Reading an antibody interface on a HicB antitoxin

The surface this antibody covers runs across the strands of a bacterial type II toxin-antitoxin system HicB family antitoxin and onto the neighbouring helices. It offers aromatic and aliphatic side chains to pack against, with charged ones scattered among them. The binder is an Fv, made of heavy chain (HC) and light chain (LC) variable domains.

Target sequence: MRFSIEIFKKDDGTYVASCPGLDLVSYGSTVEKAVIRLNEIINFYLSSAQELGITIEELCFSEDSSLKKLN

Starting binder: VH: QVQLVESGGGLVQPGGSLRLSCAASGFTFSKYIMSWVRQAPGKGLEWVSAIQAIGIFAYYADSVKGRFTISRDNSKNTLYLQMNSLRAEDTAVYYCARRLSPTPVDNALGVWGQGTLVTVSS VL: QSALTQPASVSGSPGQSITISCTGTSSDIGDGGDLSWYQQHPGKAPKLMIYGVSTRASGVSNRFSGSKSGNTASLTISGLQAGDEADYYCSSFDTFKQVYVFGTGTKVEIK

Predicted starting complex, target first:
């Protein structure tokens, strides 16, 4: 299983990098900056999930009653 | 058509507990991150908590961590806030709010309920 | 963590333009693209006016505009009308921490 990353440009010239499967986003003046920032956020998110014993499969497929906290 | 209706507010003593509900209608509830935002009488807005659409992660303001628990039941289109160990400074109108977009591109709070008053007083 | 800083009040005459400032850190505003503005009339829930720094929410008059420069965002209301008299809040979203921060609020008065 993999998550997709979407990149687009807002009307004001800001680039957006988005990971909808993890509900994460970042911004940058260039595509590269937005992607670098998003990767940093994703890495932190996945490391936190690993510490809690949450798998990537659980992050991507759970929709309702199986709630786990990150903090 | 899109509507959020909070309930469960009331008077409670310090150290007490209260559970708020927010009934959602007119949209696909399970696709949206949901938040609680509060406003103490005569004061500004303070974000309290949010929960992901898929329900895996929840986030809290430092002022409520360990005391409040956000949850959702997507089959009932309902958001909850369990408030424990209540303090006088938790006195506020509590709003249920929905993120504008089902995706994280725009995280502004686009839909708000009418609010429910919680008073913590001895 | 800290609330974004707004002036306590701003006043203007009917038909004038006013500007409300919202100041935070580089992580709140300067480097972020997720700043919003809310209008709140007494006894009512907040209403989203501007999101993404400068995008008007659906149904919001083009008399409302948003911008930023450095660590300060601005809401400008042109053609000031009696119905614009309300409290206004800015808010930013921290994409790393997944938390919102609201501004201190500004009361707009028509004089």
């Amino acid at each position: 299983m993999r998550f997709s990353i979407e990149i687009f440009k807002k009307d004001d010239g800001t680039y957006v990098a988005s990971c909808p499967g993890l509900d994460l986003v970042s911004y940058g003046s260039t595509v590269e900056k937005a992607v670098i920032r998003l990767n940093e956020i994703i890495n932190f998110y996945l490391s936190s999930a690993q510490e809690l014993g949450i798998t990537i499969e659980e992050l991507c497929f759970s929709e309702d009653s199986s709630l786990k906290k990150l903090n | 058509q899109v509507q959020l209706v909070e309930s469960g507010g009331g008077l409670v003593q310090p150290g007490g507990s209260l559970r708020l509900s927010c009934a959602a209608s007119g949209f696909t509830f399970s696709k949206y991150i949901m938040s609680w935002v509060r406003q103490a009488p005569g004061k500004g807005l303070e974000w309290v908590s949010a929960i992901q659409a898929i329900g895996i992660f929840a986030y809290y303001a430092d002022s409520v961590k360990g005391r409040f628990t956000i949850s959702r039941d997507n089959s009932k289109n309902t958001l909850y806030l369990q408030m424990n160990s209540l303090r006088a400074e938790d006195t506020a109108v509590y709003y249920c709010a929905r993120r504008l977009s089902p995706t994280p591109v725009d995280n502004a709070l686009g839909v708000w309920g009418q609010g429910t008053l919680v008073t913590v007083s001895s | 963590q800290s609330a974004l800083t707004q002036p306590a009040s701003v006043s203007g005459s009917p038909g004038q333009s006013i500007t409300i400032s919202c100041t935070g850190t580089s992580s709140d505003i300067g480097d972020g693209g997720d700043l919003s503005w809310y209008q709140q009339h007494p006894g009512k829930a907040p209403k989203l006016m501007i999101y993404g720094v400068s995008t008007r929410a659906s149904g919001v008059s083009n008399r409302f505009s948003g911008s930023k420069s450095g660590n300060t965002a601005s809401l400008t209301i042109s053609g000031l009308q009696a119905g614009d008299e309300a409290d206004y809040y800015c808010s930013s979203f921290d994409t790393f921490k997944q938390v919102y921060v609201f501004g201190t609020g500004t009361k707009v008065e028509i004089k």

Residues are numbered sequentially along each chain, with no antibody numbering scheme, and binder residues always carry HC or LC. Every structure and every change in binding described here comes from computation, with nothing measured in a lab.

In the starting model, CDR-H3 lies across target F8 and D23 through Y27, with salt bridges from HC R99 to target D23 and from HC D106 to target K10. CDR-H2 reaches target Y45 and L59, while the light chain meets target Y27, I41 and F44. Each mutant is compared with the parent sequence, meaning the best design so far.

What happens with HC I33->H in CDR-H1 and HC A58->T in CDR-H2? Result: the mutant scores level with the parent sequence, which stays. Histidine only grazes target D23, as isoleucine does, and HC 58 has no lasting contact in either form. Elsewhere, small gains and losses around target Y45, V25 and I54 may cancel out.

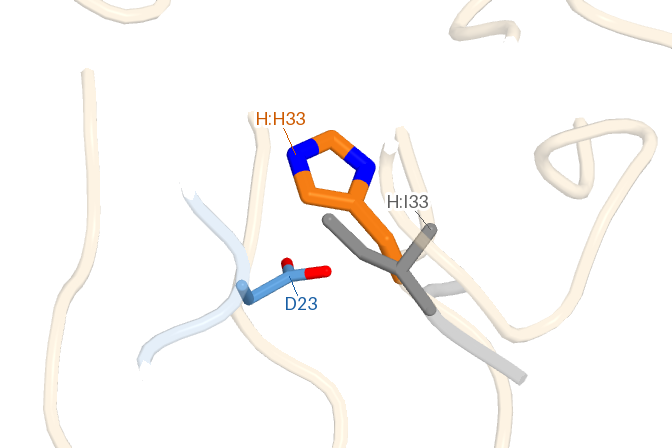
HC I33->H beside target D23, with the old side chain in gray, the new one in orange and target residues in blue. The close-ups each come from a single predicted structure, whose polar contacts are dashed; the text counts only contacts that most of the models share.

How does HC I54->P in CDR-H2 fare? Result: the score is about the same, and the substitution is dropped. Proline packs against target S62 just as isoleucine does, so the loop seems to tolerate a compact, rigid residue without profiting from it.

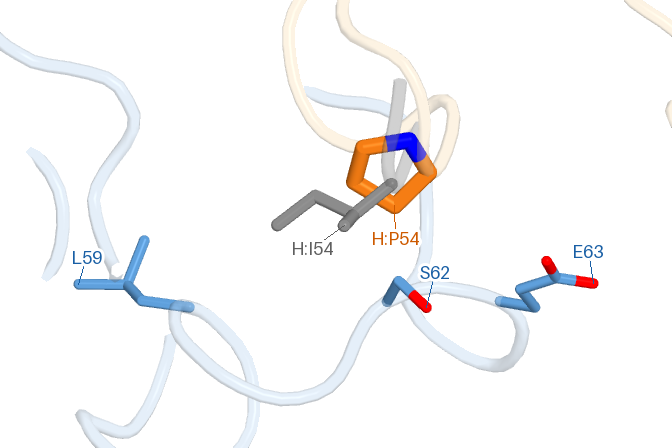
HC I54->P with target L59, S62 and E63.

What about HC Q52->K, also in CDR-H2? Result: this mutant scores above the parent sequence and replaces it. Glutamine hydrogen bonds to target Y45 and the backbone of target L22. Lysine gives those up to pack against target D23, bond to its backbone and form a salt bridge with its side chain. A second positive charge beside this aspartate, joining HC R99, is the likely benefit.

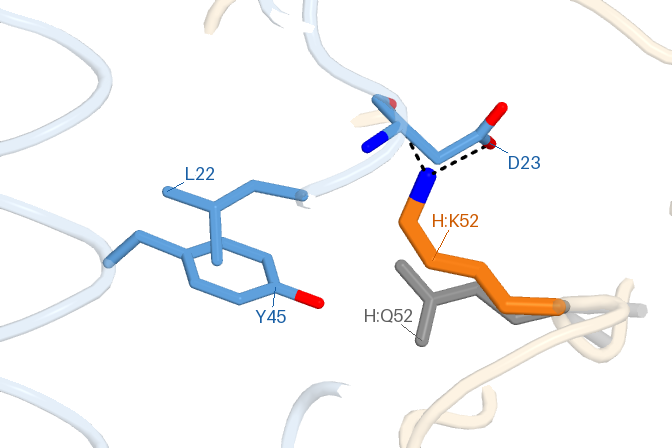
HC Q52->K with target L22, D23 and Y45.

With that lysine in place, what do HC I33->H and HC A58->T do? Result: the score holds roughly steady, and neither is kept. Histidine brushes target D23, where isoleucine now has no stable contact, and HC 58 remains unengaged. So light a touch apparently counts for little.

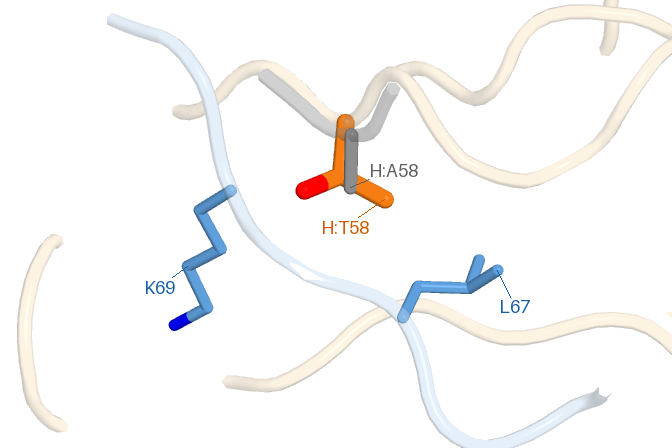
HC A58->T with target L67 and K69.

How does LC Q98->G in CDR-L3 compare? Result: it scores below the parent sequence and is discarded. Glutamine makes only glancing contact with target D23 and L24, yet the glycine mutant cannot be placed reliably on the target. Those contacts do not explain the loss. Glycine may loosen a loop that needs to hold its shape.

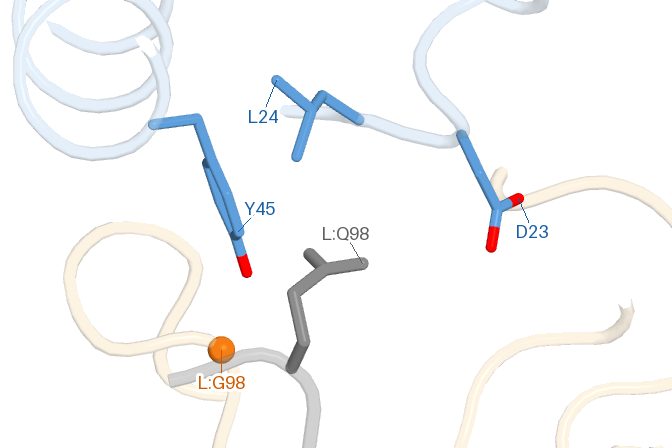
LC Q98->G with target D23, L24 and Y45.

What comes of HC K31->R in CDR-H1 together with HC A58->T? Result: there is no clear change, so the parent sequence stands. Arginine just reaches target E63, which lysine does not steadily contact, but no salt bridge forms. The threonine again finds no partner.

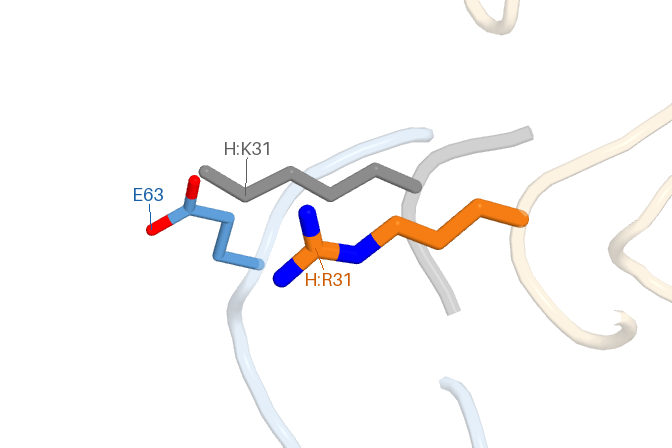
HC K31->R near target E63.

And if HC A58->T is paired with LC Q98->G? Result: the pair scores far below the parent sequence and is set aside. No trustworthy binding position emerges, so there are no new contacts to set against the glutamine's light touch on target D23 and L24. The glycine is suspect because it also hurts alone, though the threonine may add to the damage.

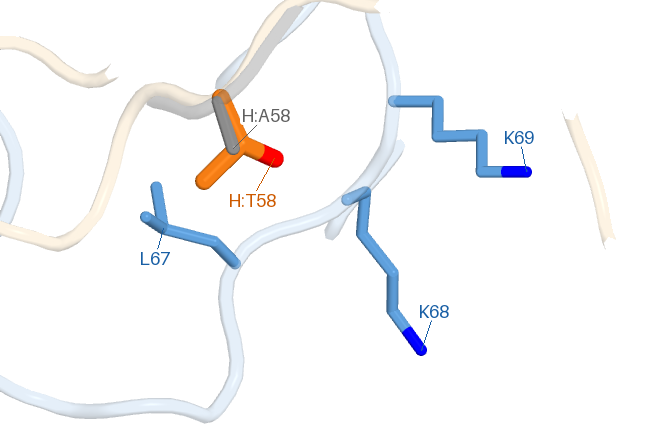
HC A58->T with target L67, K68 and K69, the mutant laid onto the earlier design's pose.

What does HC I33->H do alongside HC N107->Q in CDR-H3? Result: the mutant scores far above the parent sequence, and both substitutions carry forward. Histidine grazes target D23. Glutamine, a slightly longer amide, keeps asparagine's faint contact with target V25 but not with Y27. The binder shifts on the target, and HC D106 loses its salt bridge to target K10.

These contacts do not account for so large a gain, which may come from the overall repositioning. The histidine's earlier neutral showings point toward the glutamine, but neither is tested alone.

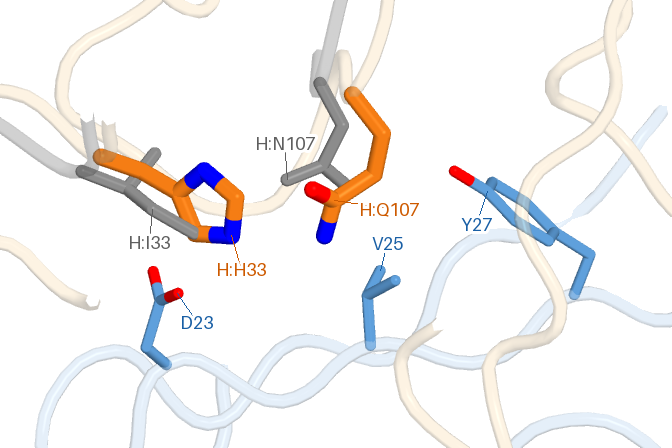
HC N107->Q and HC I33->H with target D23, V25 and Y27.

How do HC F57->L in CDR-H2 and HC R99->L in CDR-H3 fare together? Result: the score falls far below that of the parent sequence, which is retained. At HC 57, leucine keeps target Y45 and L59 but trades target I54 for L70. At HC 99, it cannot replace arginine's salt bridge to target D23. The binder moves, and HC P104 comes away from target P20, D23 and L24. New contacts toward the target's C-terminal tail evidently do not compensate, and either substitution could be responsible.

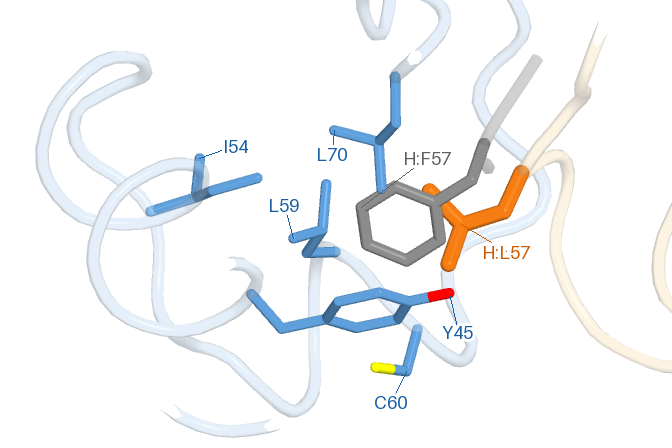
HC F57->L with target Y45, I54, L59, C60 and L70.

What is the effect of HC A58->Y with HC Y59->W in CDR-H2? Result: this mutant scores below the parent sequence and goes no further. Tryptophan packs against target Y45, which the old tyrosine only skims, while the new tyrosine at HC 58 finds no steady partner. The contacts leave the drop unexplained, though the added bulk may strain the loop.

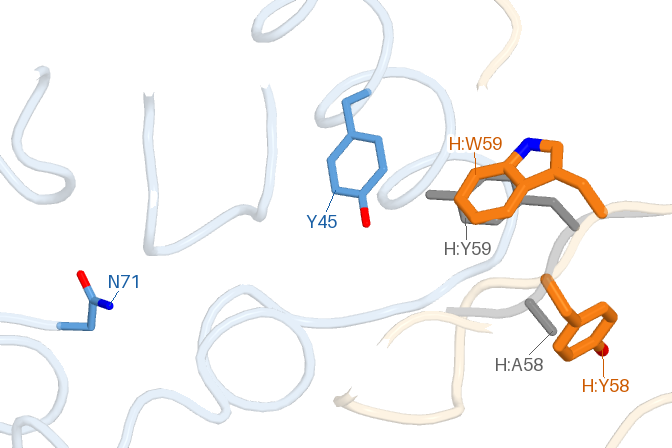
HC Y59->W and HC A58->Y with target Y45 and N71.

What about HC I54->Y with HC A58->H in the same loop? Result: the pair comes in below the parent sequence and is not adopted. Tyrosine preserves the isoleucine's packing, now on target F61, and adds hydrogen bonds to the backbone of target P20, G21 and D23. Histidine faintly contacts target K69. The binder also shifts, so fitting the larger side chains may cost more than the new bonds return.

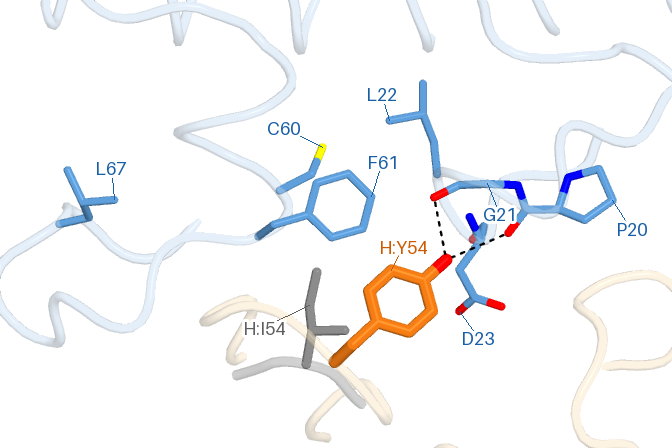
HC I54->Y with target P20, G21, L22, D23, C60, F61 and L67.

How does HC F57->I do by itself? Result: it scores below the parent sequence, so phenylalanine stays. The ring packs against target Y45, I54 and L59, whereas isoleucine contacts target C60 and L70 in a shifted complex. Together with the leucine mutant, this suggests that a broad aromatic face spans the hydrophobic patch better than a smaller aliphatic side chain.

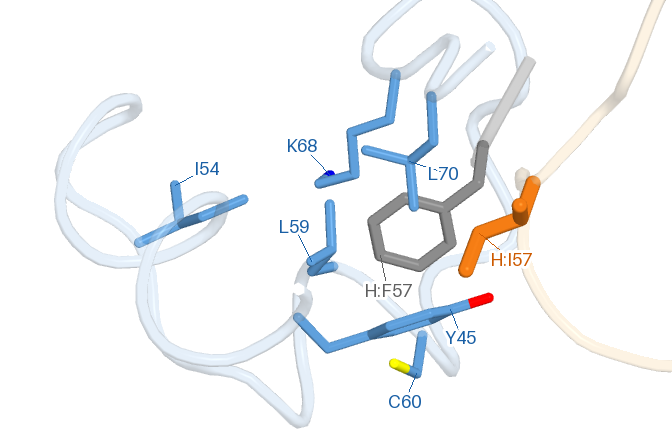
HC F57->I with target Y45, I54, L59, C60, K68 and L70.

What follows from LC G33->I in CDR-L1 and LC T95->P in CDR-L3? Result: the mutant scores above the parent sequence and takes its place. Isoleucine loses glycine's backbone hydrogen bond to target K10 and lightly touches target T14 and Y27. Proline retains threonine's packing on target V25 and Y27 and extends it to I41, a nonpolar setting that suits its ring.

Farther away, HC I51 now packs on target L67, while HC G55 and HC I56 form backbone hydrogen bonds with target L59 and K68, respectively. The gain could arise at either site, and cannot be assigned to one substitution.

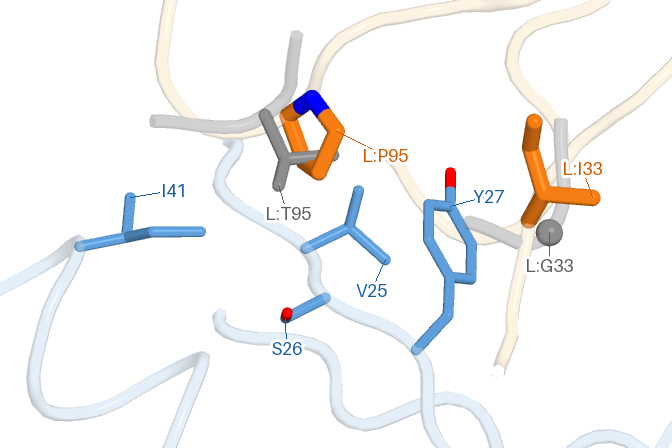
LC T95->P and LC G33->I with target V25, S26, Y27 and I41.

What does HC I56->G do in CDR-H2? Result: the score drops below that of the parent sequence, and isoleucine remains. Isoleucine packs against target I54, E58 and K68 and pairs with the K68 backbone, while glycine hardly reaches K68. Despite some new contacts nearby, HC G55 loses its backbone bonds to target L59 and F61, and HC I51 leaves target L67. The side chain seems to hold this stretch of target against the loop.

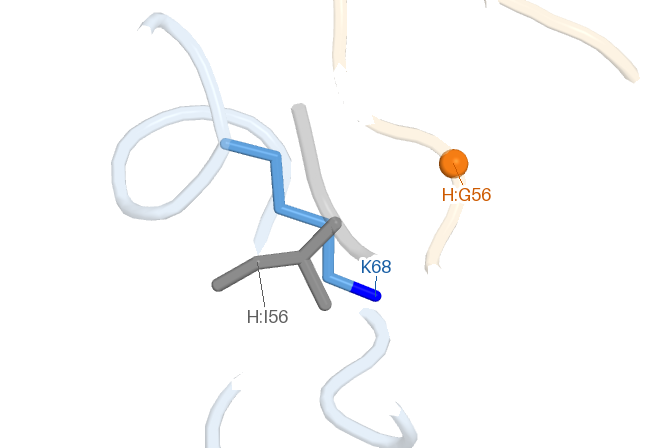
HC I56->G with target K68, the old binder laid onto the new pose.

How do HC P104->Y in CDR-H3 and LC T55->N in CDR-L2 compare? Result: together they score far below the parent sequence, and both are dropped. Tyrosine keeps proline's packing on target P20 and D23 but loses L24. Asparagine fails to keep threonine's hydrogen bond to target D11, and HC G55 loses its bond to target F61. Giving up proline's rigidity may also matter, but the two substitutions cannot be separated.

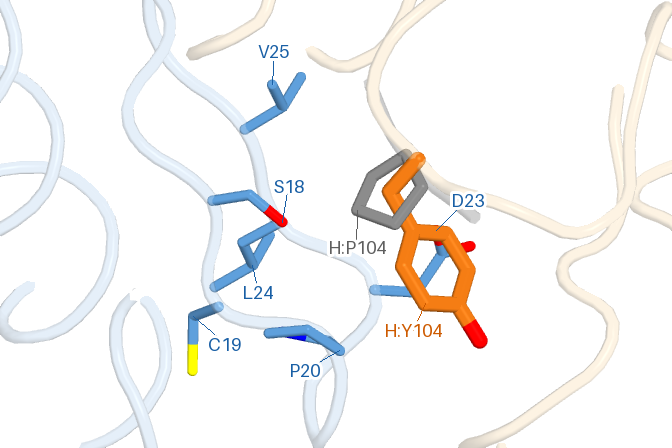
HC P104->Y with target S18, C19, P20, D23, L24 and V25.

What happens with HC I56->T? Result: this mutant lands far below the parent sequence and is discarded. Threonine is branched like isoleucine but smaller and polar, and it holds none of the contacts with target I54, E58 and K68. The neighbouring contacts with target L59, F61 and L67 vanish too, and a new salt bridge from LC D34 to target K10 does not make up for them. As with glycine, lost hydrophobic bulk is the probable cause, though the contacts do not show why threonine costs more.

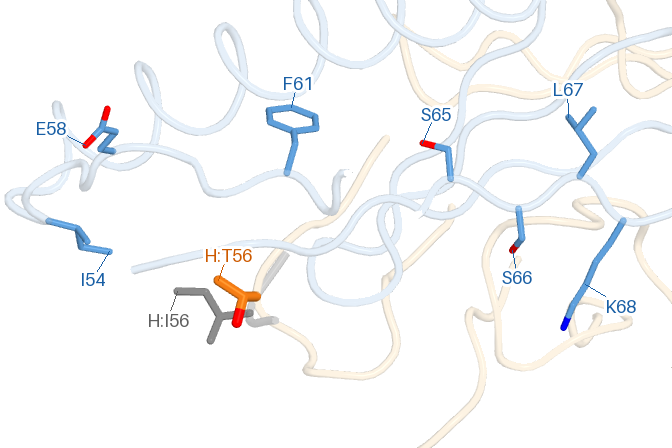
HC I56->T with target I54, E58, F61, S65, S66, L67 and K68.

What does LC S54->T in CDR-L2 bring? Result: it scores about even with the parent sequence, which is kept. Serine skims target D11 and D12, whereas threonine, with its extra methyl, packs on D12. LC K68 gains a salt bridge to target D12, among other new polar contacts, but CDR-H2 loses contacts with target L67 and K68. The changes may offset each other.

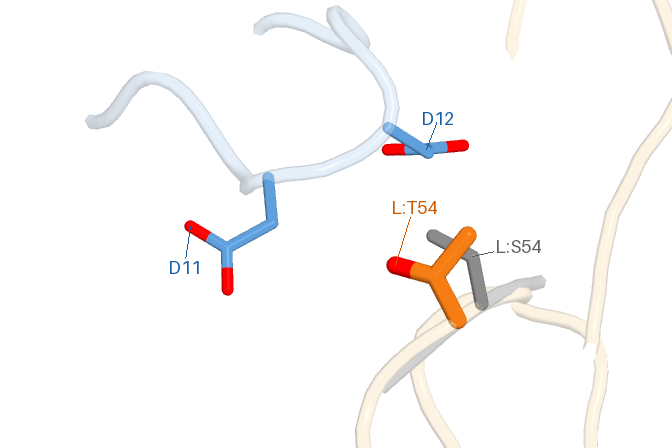
LC S54->T with target D11 and D12.

And what of HC I56->G combined with LC Q98->G? Result: the mutant scores far below the parent sequence and is not kept. HC 56 is reduced to grazing target K68, and LC 98 loses its slight contact with target D23 and L24. HC G55 swaps its backbone bonds with target L59 and F61 for bonds with target C60 and K68. Each glycine is unfavorable alone, so their costs plausibly add up.

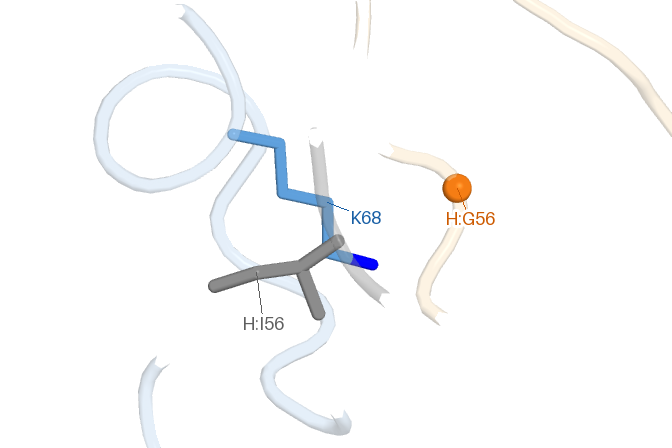
HC I56->G with target K68, shown with the old binder laid onto the new pose.

The best design overall carries HC I33->H, HC Q52->K, HC N107->Q, LC G33->I and LC T95->P. It scores far above the starting antibody in predicted binding, although its modelled interface is only moderately confident.

Final binder: VH: QVQLVESGGGLVQPGGSLRLSCAASGFTFSKYHMSWVRQAPGKGLEWVSAIKAIGIFAYYADSVKGRFTISRDNSKNTLYLQMNSLRAEDTAVYYCARRLSPTPVDQALGVWGQGTLVTVSS VL: QSALTQPASVSGSPGQSITISCTGTSSDIGDGIDLSWYQQHPGKAPKLMIYGVSTRASGVSNRFSGSKSGNTASLTISGLQAGDEADYYCSSFDPFKQVYVFGTGTKVEIK

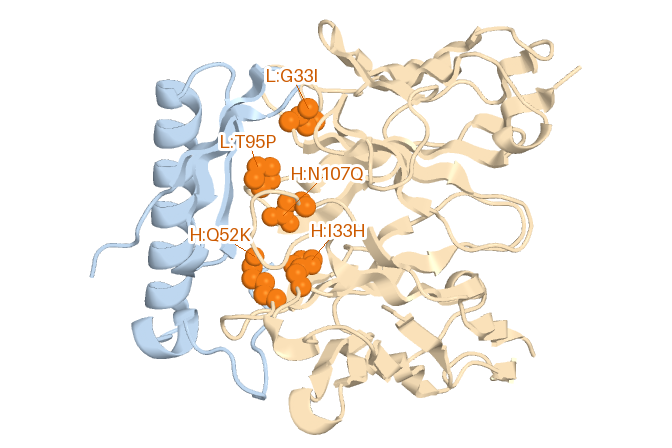
The whole final complex, with the target in pale blue, the binder in pale orange and side chains that differ from the start as orange spheres.

The predictions favor positive charge around target D23, supplied by HC K52 and HC R99, with the lysine directly supported by a single substitution. They also favor hydrophobic bulk in CDR-H2: isoleucine at HC 56 against target I54, E58 and K68, and an aromatic ring at HC 57 against target Y45, I54 and L59. Beside them, HC G55 pairs with the target backbone.

On the strands and adjoining helix, the preferred model uses compact prolines, with HC P104 on target P20, D23 and L24 and LC P95 on target V25, Y27 and I41. HC Q107 packs on target V25, and LC F96 covers target I41 and F44. Polar partners complete the interface: HC D106 for target K10, LC T55 for target D11, and LC D31 for target K33 and R37. These positions are either untested or changed only in pairs, so their individual worth is less certain.

The predictions argue against shrinking HC 56, replacing the HC 57 ring with an aliphatic side chain, or putting glycine at LC 98. More tentatively, they disfavor crowding HC 54, 58, 59 or 104 with larger rings, even where those rings add contacts.